# Designing a Helical Minibinder Against Mini-Ribonuclease 3

## The target and its site

The target was Mini-ribonuclease 3 from Alicyclobacillaceae, a bacterial relative of the ribonuclease III enzymes that cut double-stranded RNA. The sequence used may be one domain of the protein.

Target sequence: MKQLWRVEDISPLGLAFIGDAIWEIYARNHCLNLGVRRPRDLHLRCTRYVAASAQAEALKMLEPVLNEAELEMVRRGRNQKSAHVRRNVDVLVYRYSTGFETLIGYLHATDQIERLHELAALALAYLDEIER

The site was made mostly of helical residues. One stretch ran from Lys60 through Met61, Glu63, Pro64 and Val65 to Leu66 in a loop, with Leu71 beyond. The other held Arg115, Glu118, Leu119, Leu122, Ala125, Tyr126, Glu129 and Ile130, with Arg132 in a loop after it. It therefore offered a greasy surface, centred on residues such as Val65 and Leu122, with charged groups close by.

The binder was an 82-residue helical minibinder.

Starting design: MSLSVLVRLLEVIIEIYAKDYQDVLTEKMKKIAKKSKDPEEFLKRFLAEIEELIKEDDNPELKQVAKILEKMLKRVEAEKKQ

This is the structural model for those sequences.
């Protein structure tokens, strides 16, 4: 599927929009790699990775390994105000999750596939470890 | 963050950033974990070991790991002061 848009024309929230979908693919693939098979169990397990709180924790863990361009994208995503913030969600958690998704969207949009894989693998490994 | 979580995370980080040193660094981490009570003590000891390795082998991979450890240590120290 061809990308007909340029990253410089997209807001941080636009990058988070696509980053949400890209991260979902990583999370779902991870669940299958863990051996989960039943549809109900797949949905339940995937929540561990796609929930805003999980994304926020993953981002905090990733920050020490990010380069300057990646940190800037995280900062831009975290600083976005959104009319779509759900009630009962901590504003700080939401901002961190948006920063995480902006980063993922940025790496996807700039065709940094190997880097995206590295960071996703680290985030998924971390999220699995803190659940133990 | 528990010590076991930190060690596991660092194993993945080493695989990404310093794969050529994976066996050496993993062995050092296991020894340091036995002597360390918390993440702060572990990070201080491990960073010191990396800095000694850099003196013998001035390699960008080791320098990158040292930089990551320094950032992690600063965050752990800031959290303990609160």
């Amino acid at each position: 599927m061809k990308q007909l848009w340029r990253v410089e024309d997209i807001s941080p929230l636009g990058l988070a929009f696509i980053g949400d979908a890209i991260w979902e693919i990583y999370a779902r693939n991870h669940c299958l790699n863990l051996g989960v098979r039943r549809p109900r169990d797949l949905h339940l397990r995937c929540t561990r990775y796609v929930a805003a709180s999980a994304q926020a924790e993953a981002l905090k863990m990733l920050e020490p390994v990010l380069n300057e361009a990646e940190l800037e994208m995280v900062r831009r995503g975290r600083n976005q105000k959104s009319a779509h913030v759900r009630r009962n969600v901590d504003v700080l958690v939401y901002r961190y999750s948006t920063g995480f998704e902006t980063l993922i969207g940025y790496l996807h949009a700039t065709d940094q596939i190997e880097r995206l894989h590295e960071l996703a693998a680290l985030a998924l490994a971390y999220l699995d470890e803190i659940e133990r | 963050m528990s010590l076991s979580v930190l060690v596991r995370l660092l194993e993945v980080i080493i695989e990404i950033y310093a794969k050529d040193y994976q066996d050496v660094l993993t062995e050092k981490m296991k020894k340091i974990a036995k002597k360390s009570k918390d993440p702060e003590e572990f990070l201080k000891r491990f960073l010191a070991e990396i800095e000694e390795l850099i003196k013998e082998d001035d390699n960008p991979e080791l320098k990158q790991v040292a930089k990551i450890l320094e950032k992690m240590l600063k965050r752990v120290e800031a959290e303990k002061k609160q």

It met the target with two helices. On helix 1, Val5, Arg8, Leu9, Val12, Ile13, Ile16 and Tyr17 faced the site; on helix 4, Ile68, Lys71, Met72 and Arg75 did. Structures and outcomes alike were computed, not measured: each variant was judged from its modelled complex with the target. Each was compared with the parent, meaning the best design so far.

## Tyrosine in place of Arg75

The parent here was the starting design. Arg75, on helix 4, hydrogen-bonded to the backbone of the target's Lys60. The variant put tyrosine there, exchanging a long, flexible, charged chain for a bulky aromatic ring.

Predicted binding was reduced, and the parent was kept. The model gave no reliable placement for Tyr75, so its new contacts cannot be described. A rigid ring may simply suit this polar edge less well than a flexible chain that can hydrogen-bond.

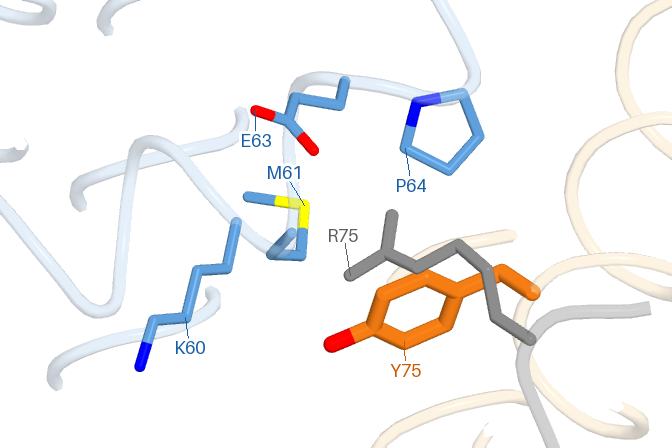
Tyrosine in place of the binder's Arg75, near target residues Lys60, Met61, Glu63 and Pro64; the old side chain is gray, the new one orange and the target's residues blue. Each close-up shows one of several predicted models, with close polar atoms joined by dashes; the text follows the consensus of the predictions, so the two can differ.

## Valine in place of Ile13

Ile13 sat in the middle of helix 1, against the target's Val65 and Leu122. The substitution to valine kept the side chain greasy and branched but made it one carbon shorter.

The variant underperformed its parent in silico and was set aside. The position of Val13 could not be read with confidence. The likely reason is size: a smaller side chain has less nonpolar surface to offer Val65 and Leu122.

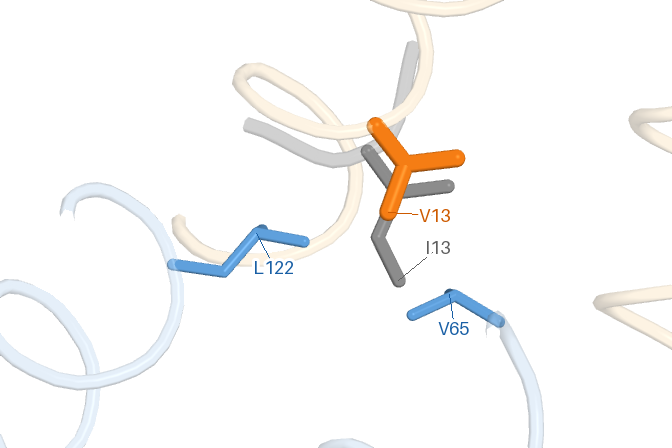
Valine in place of the binder's Ile13, with target residues Val65 and Leu122.

## Methionine in place of Leu9

Leu9, one turn before Ile13 on helix 1, rested against the target's Met61 and Leu122. Methionine is also nonpolar, but its chain is longer, unbranched and more flexible.

Predicted binding was greatly improved, and Met9 was carried forward. It kept both old contacts and added Ala125 and Tyr126, while the binder's Met1 also came to lie against Tyr126. The longer chain probably reached more of the greasy surface.

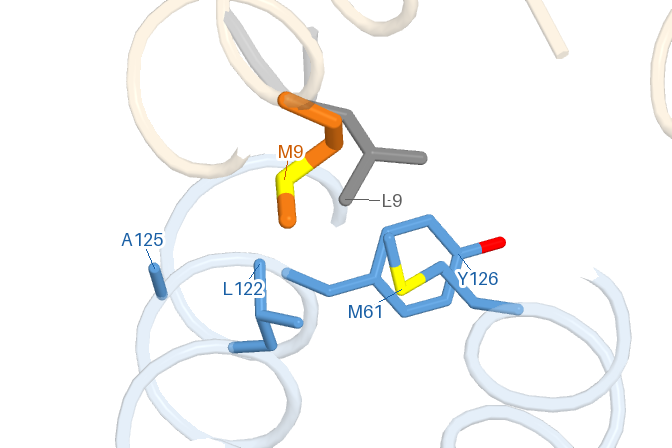
Methionine in place of the binder's Leu9, with target residues Met61, Leu122, Ala125 and Tyr126.

## Proline in place of Ile13, leucine in place of Ile16

With Met9 in the parent, two neighbouring helix 1 positions were changed together. Ile13 touched Val65 and Leu122 of the target; Ile16 touched Glu118 and Leu122. The first became proline and the second leucine, a close relative of isoleucine with a different branching pattern.

Predicted binding was greatly reduced, so neither substitution was kept. Neither new side chain had a dependable modelled position. Proline tends to disrupt the interior of a helix, which could account for much of the loss, but the pair was never separated and leucine's share is unknown.

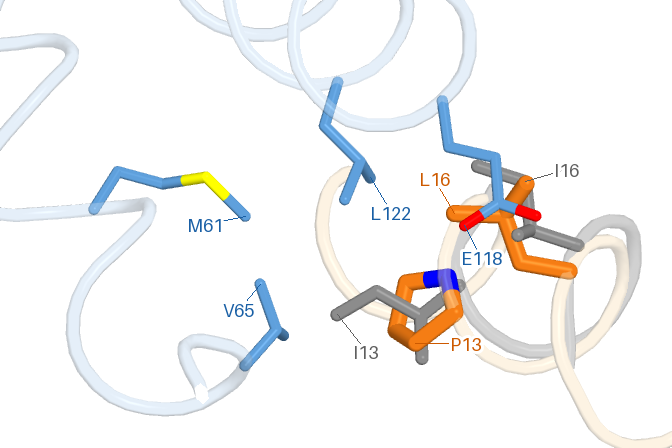
Proline in place of Ile13 and leucine in place of Ile16, laid onto the earlier design's pose, with target residues Met61, Val65, Glu118 and Leu122.

## Arginine in place of Gln64, glutamine in place of Arg75

Both positions lay on helix 4. Gln64 had no lasting contact with the target. Arg75 hydrogen-bonded to the backbone of Lys60, lay against Lys60 and formed a salt bridge with Glu63. The variant placed arginine at 64 and glutamine at 75.

It outperformed the parent in silico, and both substitutions were carried forward. Gln75 kept the hydrogen bond to the Lys60 backbone, gave up the salt bridge for a hydrogen bond to Glu63, and touched Pro64. Arg64 came near the target's Arg115, a pairing of like charges that would not be expected to help. The contacts do not clearly explain the gain, and the two changes cannot be told apart here.

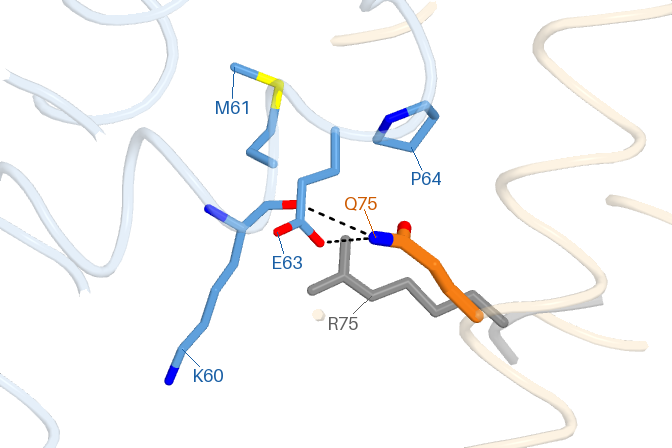
Glutamine in place of the binder's Arg75, with target residues Lys60, Met61, Glu63 and Pro64.

## Lysine in place of Ile16, histidine in place of Tyr17

These adjacent helix 1 residues did different jobs. Ile16 lay against Glu118 and Leu122 of the target, while Tyr17 hydrogen-bonded to Arg115 and Glu118. Lysine brought a charge to the first position; histidine brought a smaller, polar ring to the second.

Predicted binding fell by a large margin, and the parent stood. Neither new residue could be placed reliably. Putting a charged group where isoleucine had met Leu122 is a plausible cost, as is losing tyrosine's hydroxyl, but the result belongs to the pair.

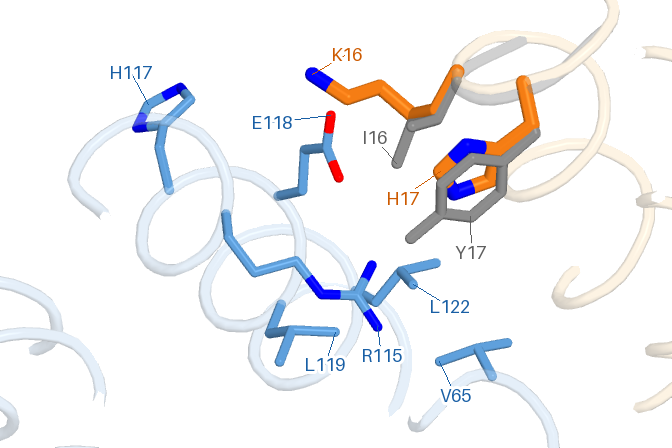
Lysine in place of Ile16 and histidine in place of Tyr17, laid onto the earlier design's pose, with target residues Val65, Arg115, His117, Glu118, Leu119 and Leu122.

## Arginine in place of Ser4, glutamine in place of Glu61

Neither old residue held a steady contact. Ser4 was near the start of helix 1, and Glu61 was on helix 4. Arginine gave the first position a long, positively charged chain; glutamine removed a negative charge from the second.

Predicted binding was improved, and both substitutions joined the parent. Arg4 formed a salt bridge with the target's Glu129, though it also sat near the like-charged Arg132. Gln61 still touched nothing. The new attraction to Glu129 is a reasonable explanation, but the two changes were not tested apart.

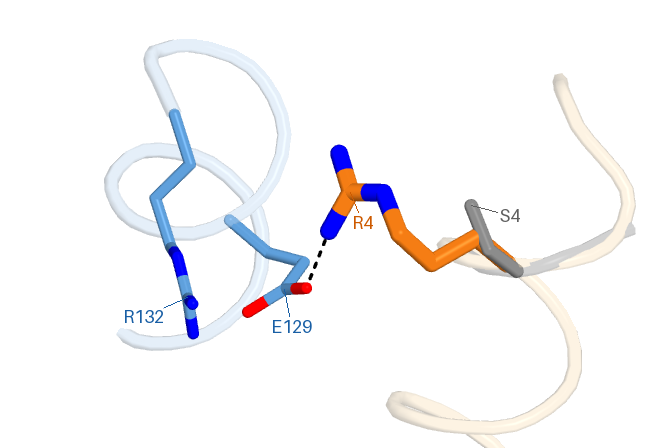
Arginine in place of the binder's Ser4, with target residues Glu129 and Arg132.

## Lysine in place of Arg8

Arg8, one turn after Arg4 on helix 1, lay against the target's Glu129. Lysine preserved the positive charge and most of the length.

Predicted binding was essentially unchanged, and arginine stayed in the parent. Lys8 still lay against Glu129. Any chain long enough to cover Glu129 may serve here.

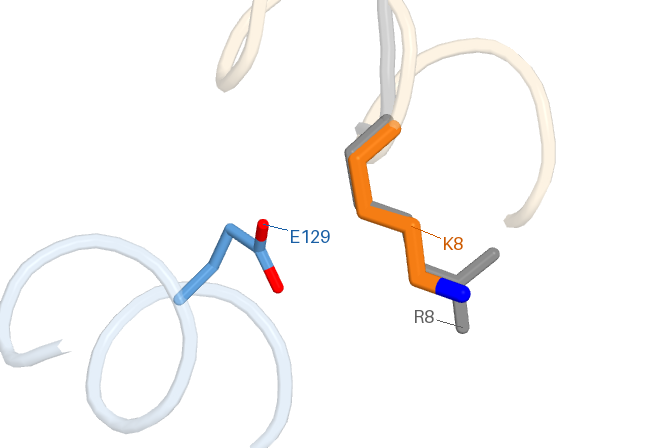
Lysine in place of the binder's Arg8, with target residue Glu129.

## Tyrosine in place of Met9, isoleucine in place of Lys71

Met9 touched Met61, Leu122, Ala125 and Tyr126 of the target. Lys71, on helix 4, lay against Pro64 and hydrogen-bonded to the backbone of Leu66. The variant put an aromatic ring at 9 and a greasy, uncharged chain at 71.

Predicted binding was reduced, and neither substitution was kept. Tyr9 gained a hydrogen bond to the backbone of Met61 but lost Ala125. Ile71 kept Pro64 but lost the hydrogen bond to Leu66. Nearby, Met1 moved from Tyr126 to Met61, Ile13 lost Val65, and Arg64 hydrogen-bonded to the backbone of Val65. The lost contacts may have outweighed the new ones, though neither change can be blamed alone.

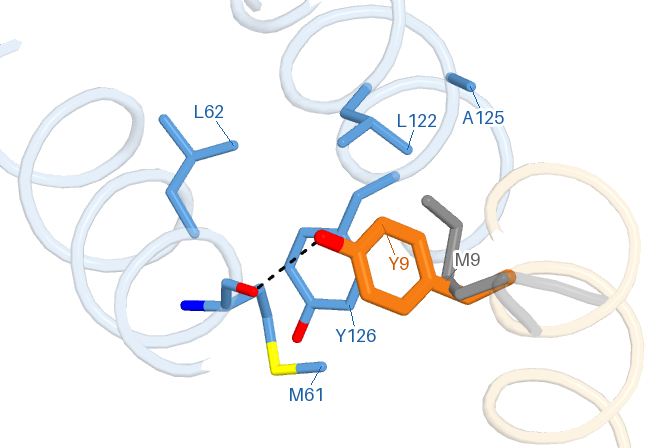
Tyrosine in place of the binder's Met9, with target residues Met61, Leu62, Leu122, Ala125 and Tyr126.

## Serine in place of Val12, arginine in place of Tyr17

Val12 lay against the target's Leu122. Tyr17 rested on Val65 and hydrogen-bonded to Arg115. Serine offered a short polar chain at 12, and arginine a long charged one at 17.

The variant was far weaker by prediction, and the parent was retained. Ser12 made only marginal contact with Leu122, and Arg17 ended up near Arg115. Met9 also lost Ala125, and Arg64 was no longer near Arg115. Repulsion between two arginines and the loss of nonpolar contact both fit the result, but their shares are unknown.

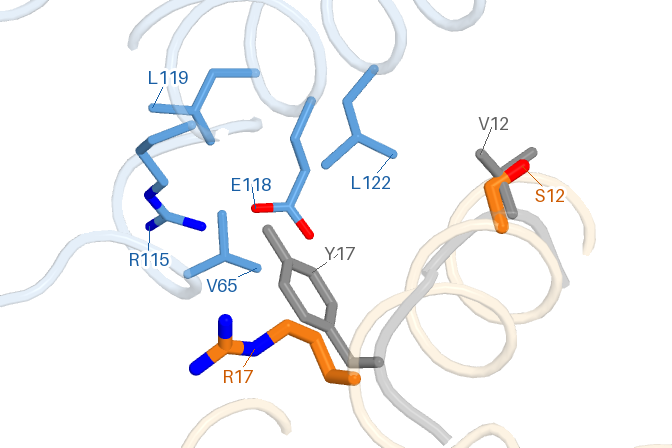
Arginine in place of Tyr17 and serine in place of Val12, with target residues Val65, Arg115, Glu118, Leu119 and Leu122.

## Lysine in place of Val5 and of Arg8

Val5, near the start of helix 1, lay against the target's Tyr126, Glu129 and Ile130. Arg8 covered Glu129. Both became lysine.

Predicted binding was greatly reduced, and the parent did not change. Lys5 left its greasy neighbours and formed a salt bridge with Glu57. Lys8 hydrogen-bonded to the backbone of Glu129 and touched Glu129 and Ile130. Elsewhere, Arg4 lost its salt bridge with Glu129, Met1 lost Tyr126 and Met9 lost Leu122. Val12 gained Met61 and Ala125, while the binder's Glu11 came near the like-charged Glu129. Lysine at 8 alone had made no real difference in this same parent, so the loss points to position 5, or to the combination. A charged chain probably replaces valine's nonpolar contacts poorly.

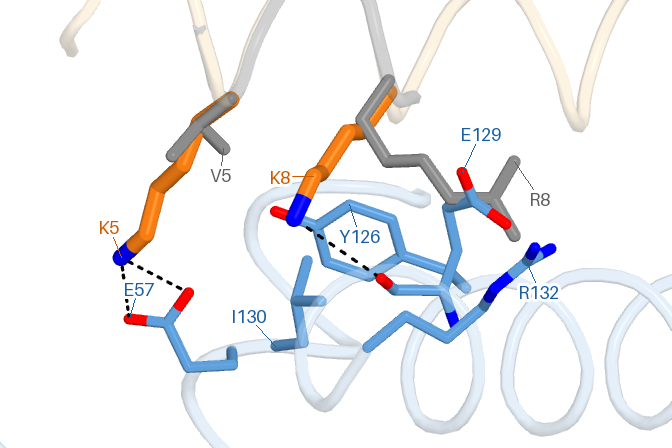
Lysine in place of Val5 and of Arg8, with the old binder laid onto the new pose and target residues Glu57, Tyr126, Glu129, Ile130 and Arg132.

## Lysine in place of Glu52, glutamate in place of Arg64

Glu52, on helix 3, had no steady contact with the target. Arg64 sat near the target's Arg115. Both substitutions reversed a charge.

Predicted binding was about the same, so the parent was kept. Lys52 made no steady contact, and neither did Glu64, even though its charge is opposite to that of Arg115. With no attraction formed at either position, little change is unsurprising.

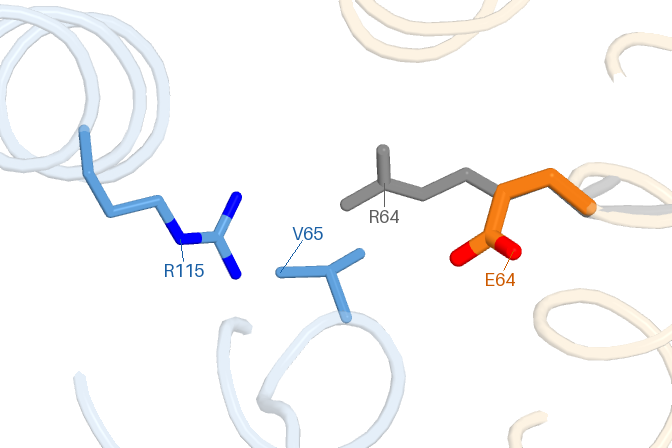
Glutamate in place of the binder's Arg64, with target residues Val65 and Arg115.

## Phenylalanine in place of Tyr17, arginine in place of Lys71

Tyr17 touched Val65 and hydrogen-bonded to Arg115. Lys71 lay against Pro64 and hydrogen-bonded to the backbone of Leu66. Phenylalanine kept the ring without its hydroxyl; arginine kept the positive charge at 71.

The variant underperformed in silico, and both changes were dropped. Phe17 touched Leu122 instead of Val65 and lost the hydrogen bond to Arg115. Arg71 kept its earlier contacts and added a hydrogen bond to the backbone of Pro64. Val5 lost Ile130, and Gln75 lost its hydrogen bond to Lys60. The missing hydroxyl is a likely contributor, but the pair was not separated.

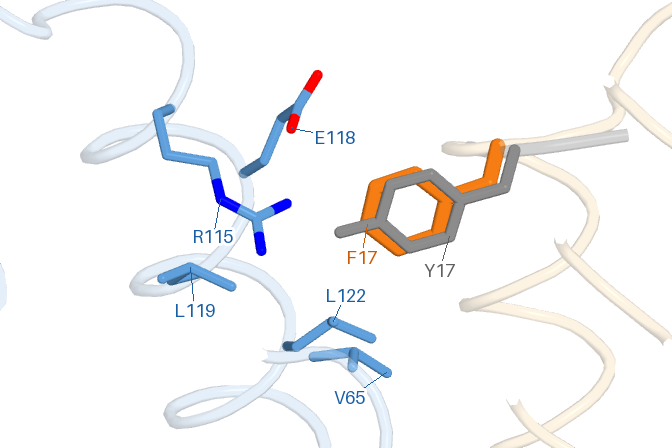
Phenylalanine in place of the binder's Tyr17, with target residues Val65, Arg115, Glu118, Leu119 and Leu122.

## Lysine in place of Val12

Val12 still lay against the target's Leu122. This substitution, made alone, exchanged a short greasy side chain for a long one ending in a positive charge.

Predicted binding was improved, and Lys12 was carried forward. It touched Ala125 rather than Leu122, while Met9 gave up its own contact with Ala125. That is close to an even trade, so the contacts do not fully explain the gain; the extra reach of the lysine chain may help.

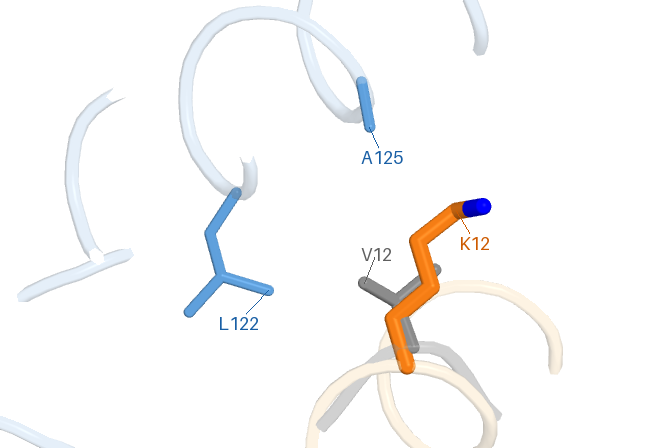
Lysine in place of the binder's Val12, with target residues Leu122 and Ala125.

## Tryptophan in place of Met72

Met72, on helix 4, lay against the target's Pro64. Tryptophan offered a much larger aromatic surface and a group able to hydrogen-bond.

Predicted binding was reduced, and methionine stayed. Trp72 itself gained contacts, touching Met61 and Pro64 and hydrogen-bonding to the backbone of Met61, and Tyr17 gained Glu118. However, Ile13 lost Leu122 and Gln75 lost Pro64. The larger ring may have disturbed its neighbours more than it helped.

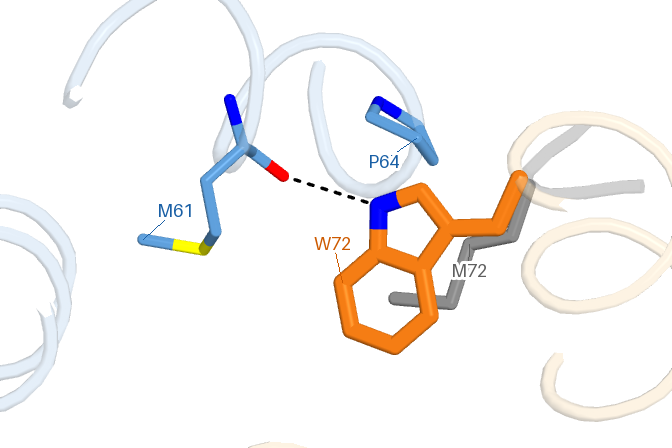
Tryptophan in place of the binder's Met72, with target residues Met61 and Pro64.

## Tyrosine in place of Ile68

Ile68, one turn before Met72, rested against Pro64 and Val65 of the target. Tyrosine was larger, aromatic and partly polar.

The parent outperformed this variant in silico and was retained. Tyr68 kept Val65 but lost Pro64, and both Ile13 and Tyr17 lost their contacts with Val65. A bulky ring probably crowds a spot that several binder residues share.

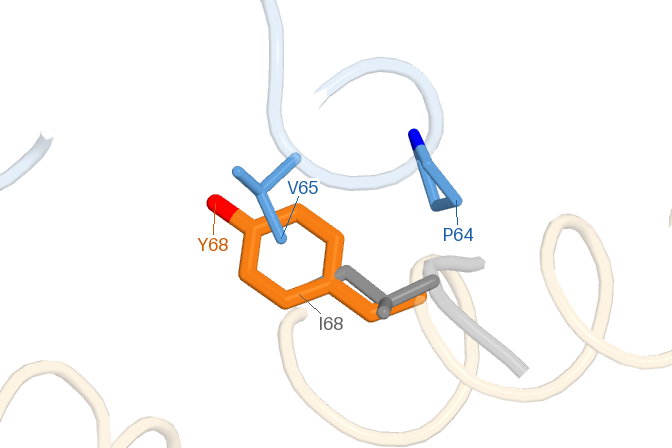
Tyrosine in place of the binder's Ile68, with target residues Pro64 and Val65.

## Alanine in place of Arg64

Arg64 remained near the target's Arg115 with no favorable contact of its own. Alanine removed both the charge and the length.

Predicted binding was practically unchanged, and the parent kept arginine. Ala64 touched nothing, while Tyr17 gained a hydrogen bond to the backbone of Val65. This side chain seems to contribute little.

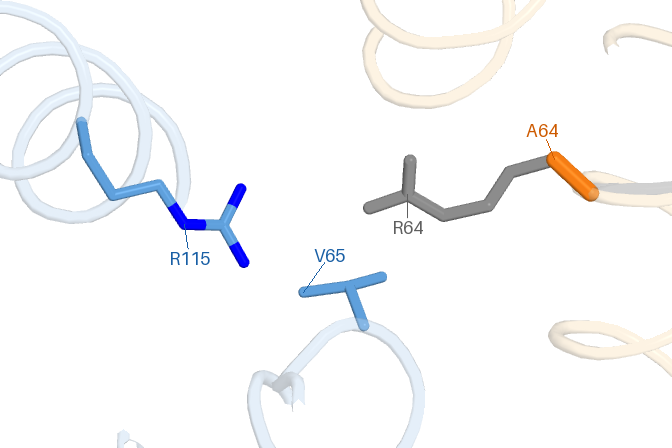
Alanine in place of the binder's Arg64, with target residues Val65 and Arg115.

## Leucine in place of Arg8

Arg8 lay against the target's Glu129 and formed a salt bridge with it. Leucine removed the charge but kept a fairly large side chain.

Predicted binding was again much the same, and arginine was retained. Leu8 still lay against Glu129, though Arg4 lost a hydrogen bond to the backbone of Glu129 and Val5 lost Ile130. Covering Glu129 seems to matter more here than a charge at position 8.

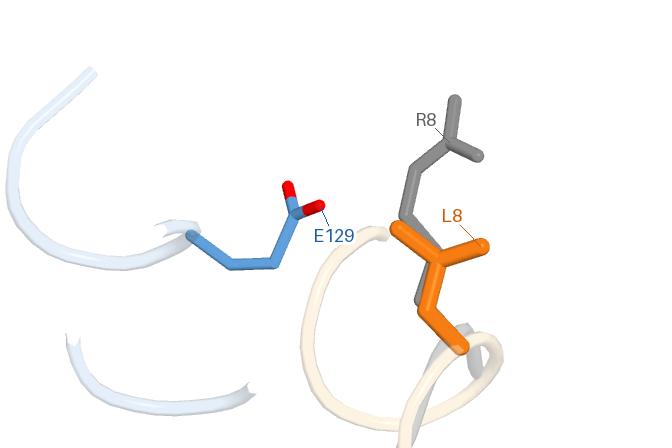
Leucine in place of the binder's Arg8, with target residue Glu129.

## The best design

The overall best was the parent that took up Lys12. It carried Arg4, Met9, Lys12, Gln61, Arg64 and Gln75, and its predicted binding was far better than the starting design's. The modelled interface was confident, but whether the protein really binds is unknown.

Final design: MSLRVLVRMLEKIIEIYAKDYQDVLTEKMKKIAKKSKDPEEFLKRFLAEIEELIKEDDNPQLKRVAKILEKMLKQVEAEKKQ

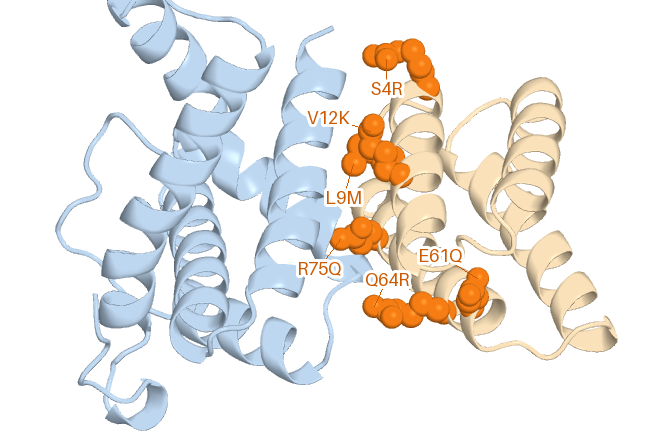
The whole final complex, with the target pale blue, the binder pale orange and the side chains that differ from the start shown as orange spheres.

## What this target wants from a binder

The predictions favor a greasy stripe along helix 1. Position 9 is the clearest case: a long, flexible methionine, spanning Met61, Leu122 and Tyr126, was strongly preferred to leucine. Position 13 favors isoleucine against Val65 and Leu122, since even valine was predicted to be worse. Position 5 appears to need a nonpolar side chain beside Tyr126 and Ile130. Position 16 probably does too, beside Leu122, though it was only changed together with a neighbour.

Tyrosine looks best at 17, where it can touch Val65 and hydrogen-bond to Arg115. Histidine, arginine and phenylalanine all came with losses, but always alongside another change. Position 12 favors lysine over valine, for reasons the contacts leave partly open.

On helix 4, the predictions favor compact, nonpolar side chains at 68 and 72, against Pro64 and Val65; larger aromatic rings there cost neighbouring contacts. Position 75 suits a flexible polar chain that can hydrogen-bond to the Lys60 backbone, and tyrosine was predicted to be worse than arginine. Glutamine came in with Arg64, but Arg64 later proved dispensable in the predictions, which hints that glutamine brought more of that gain. Lysine at 71 is worth keeping, though both alternatives were tested only in pairs.

Near Glu129, a positive charge at position 4 looks useful, while position 8 tolerates arginine, lysine or leucine. What to avoid is charge within the greasy stripe at position 5 and probably 16, a positive charge facing Arg115 from position 17, proline within helix 1, and bulky rings where helix 4 meets Pro64 and Val65.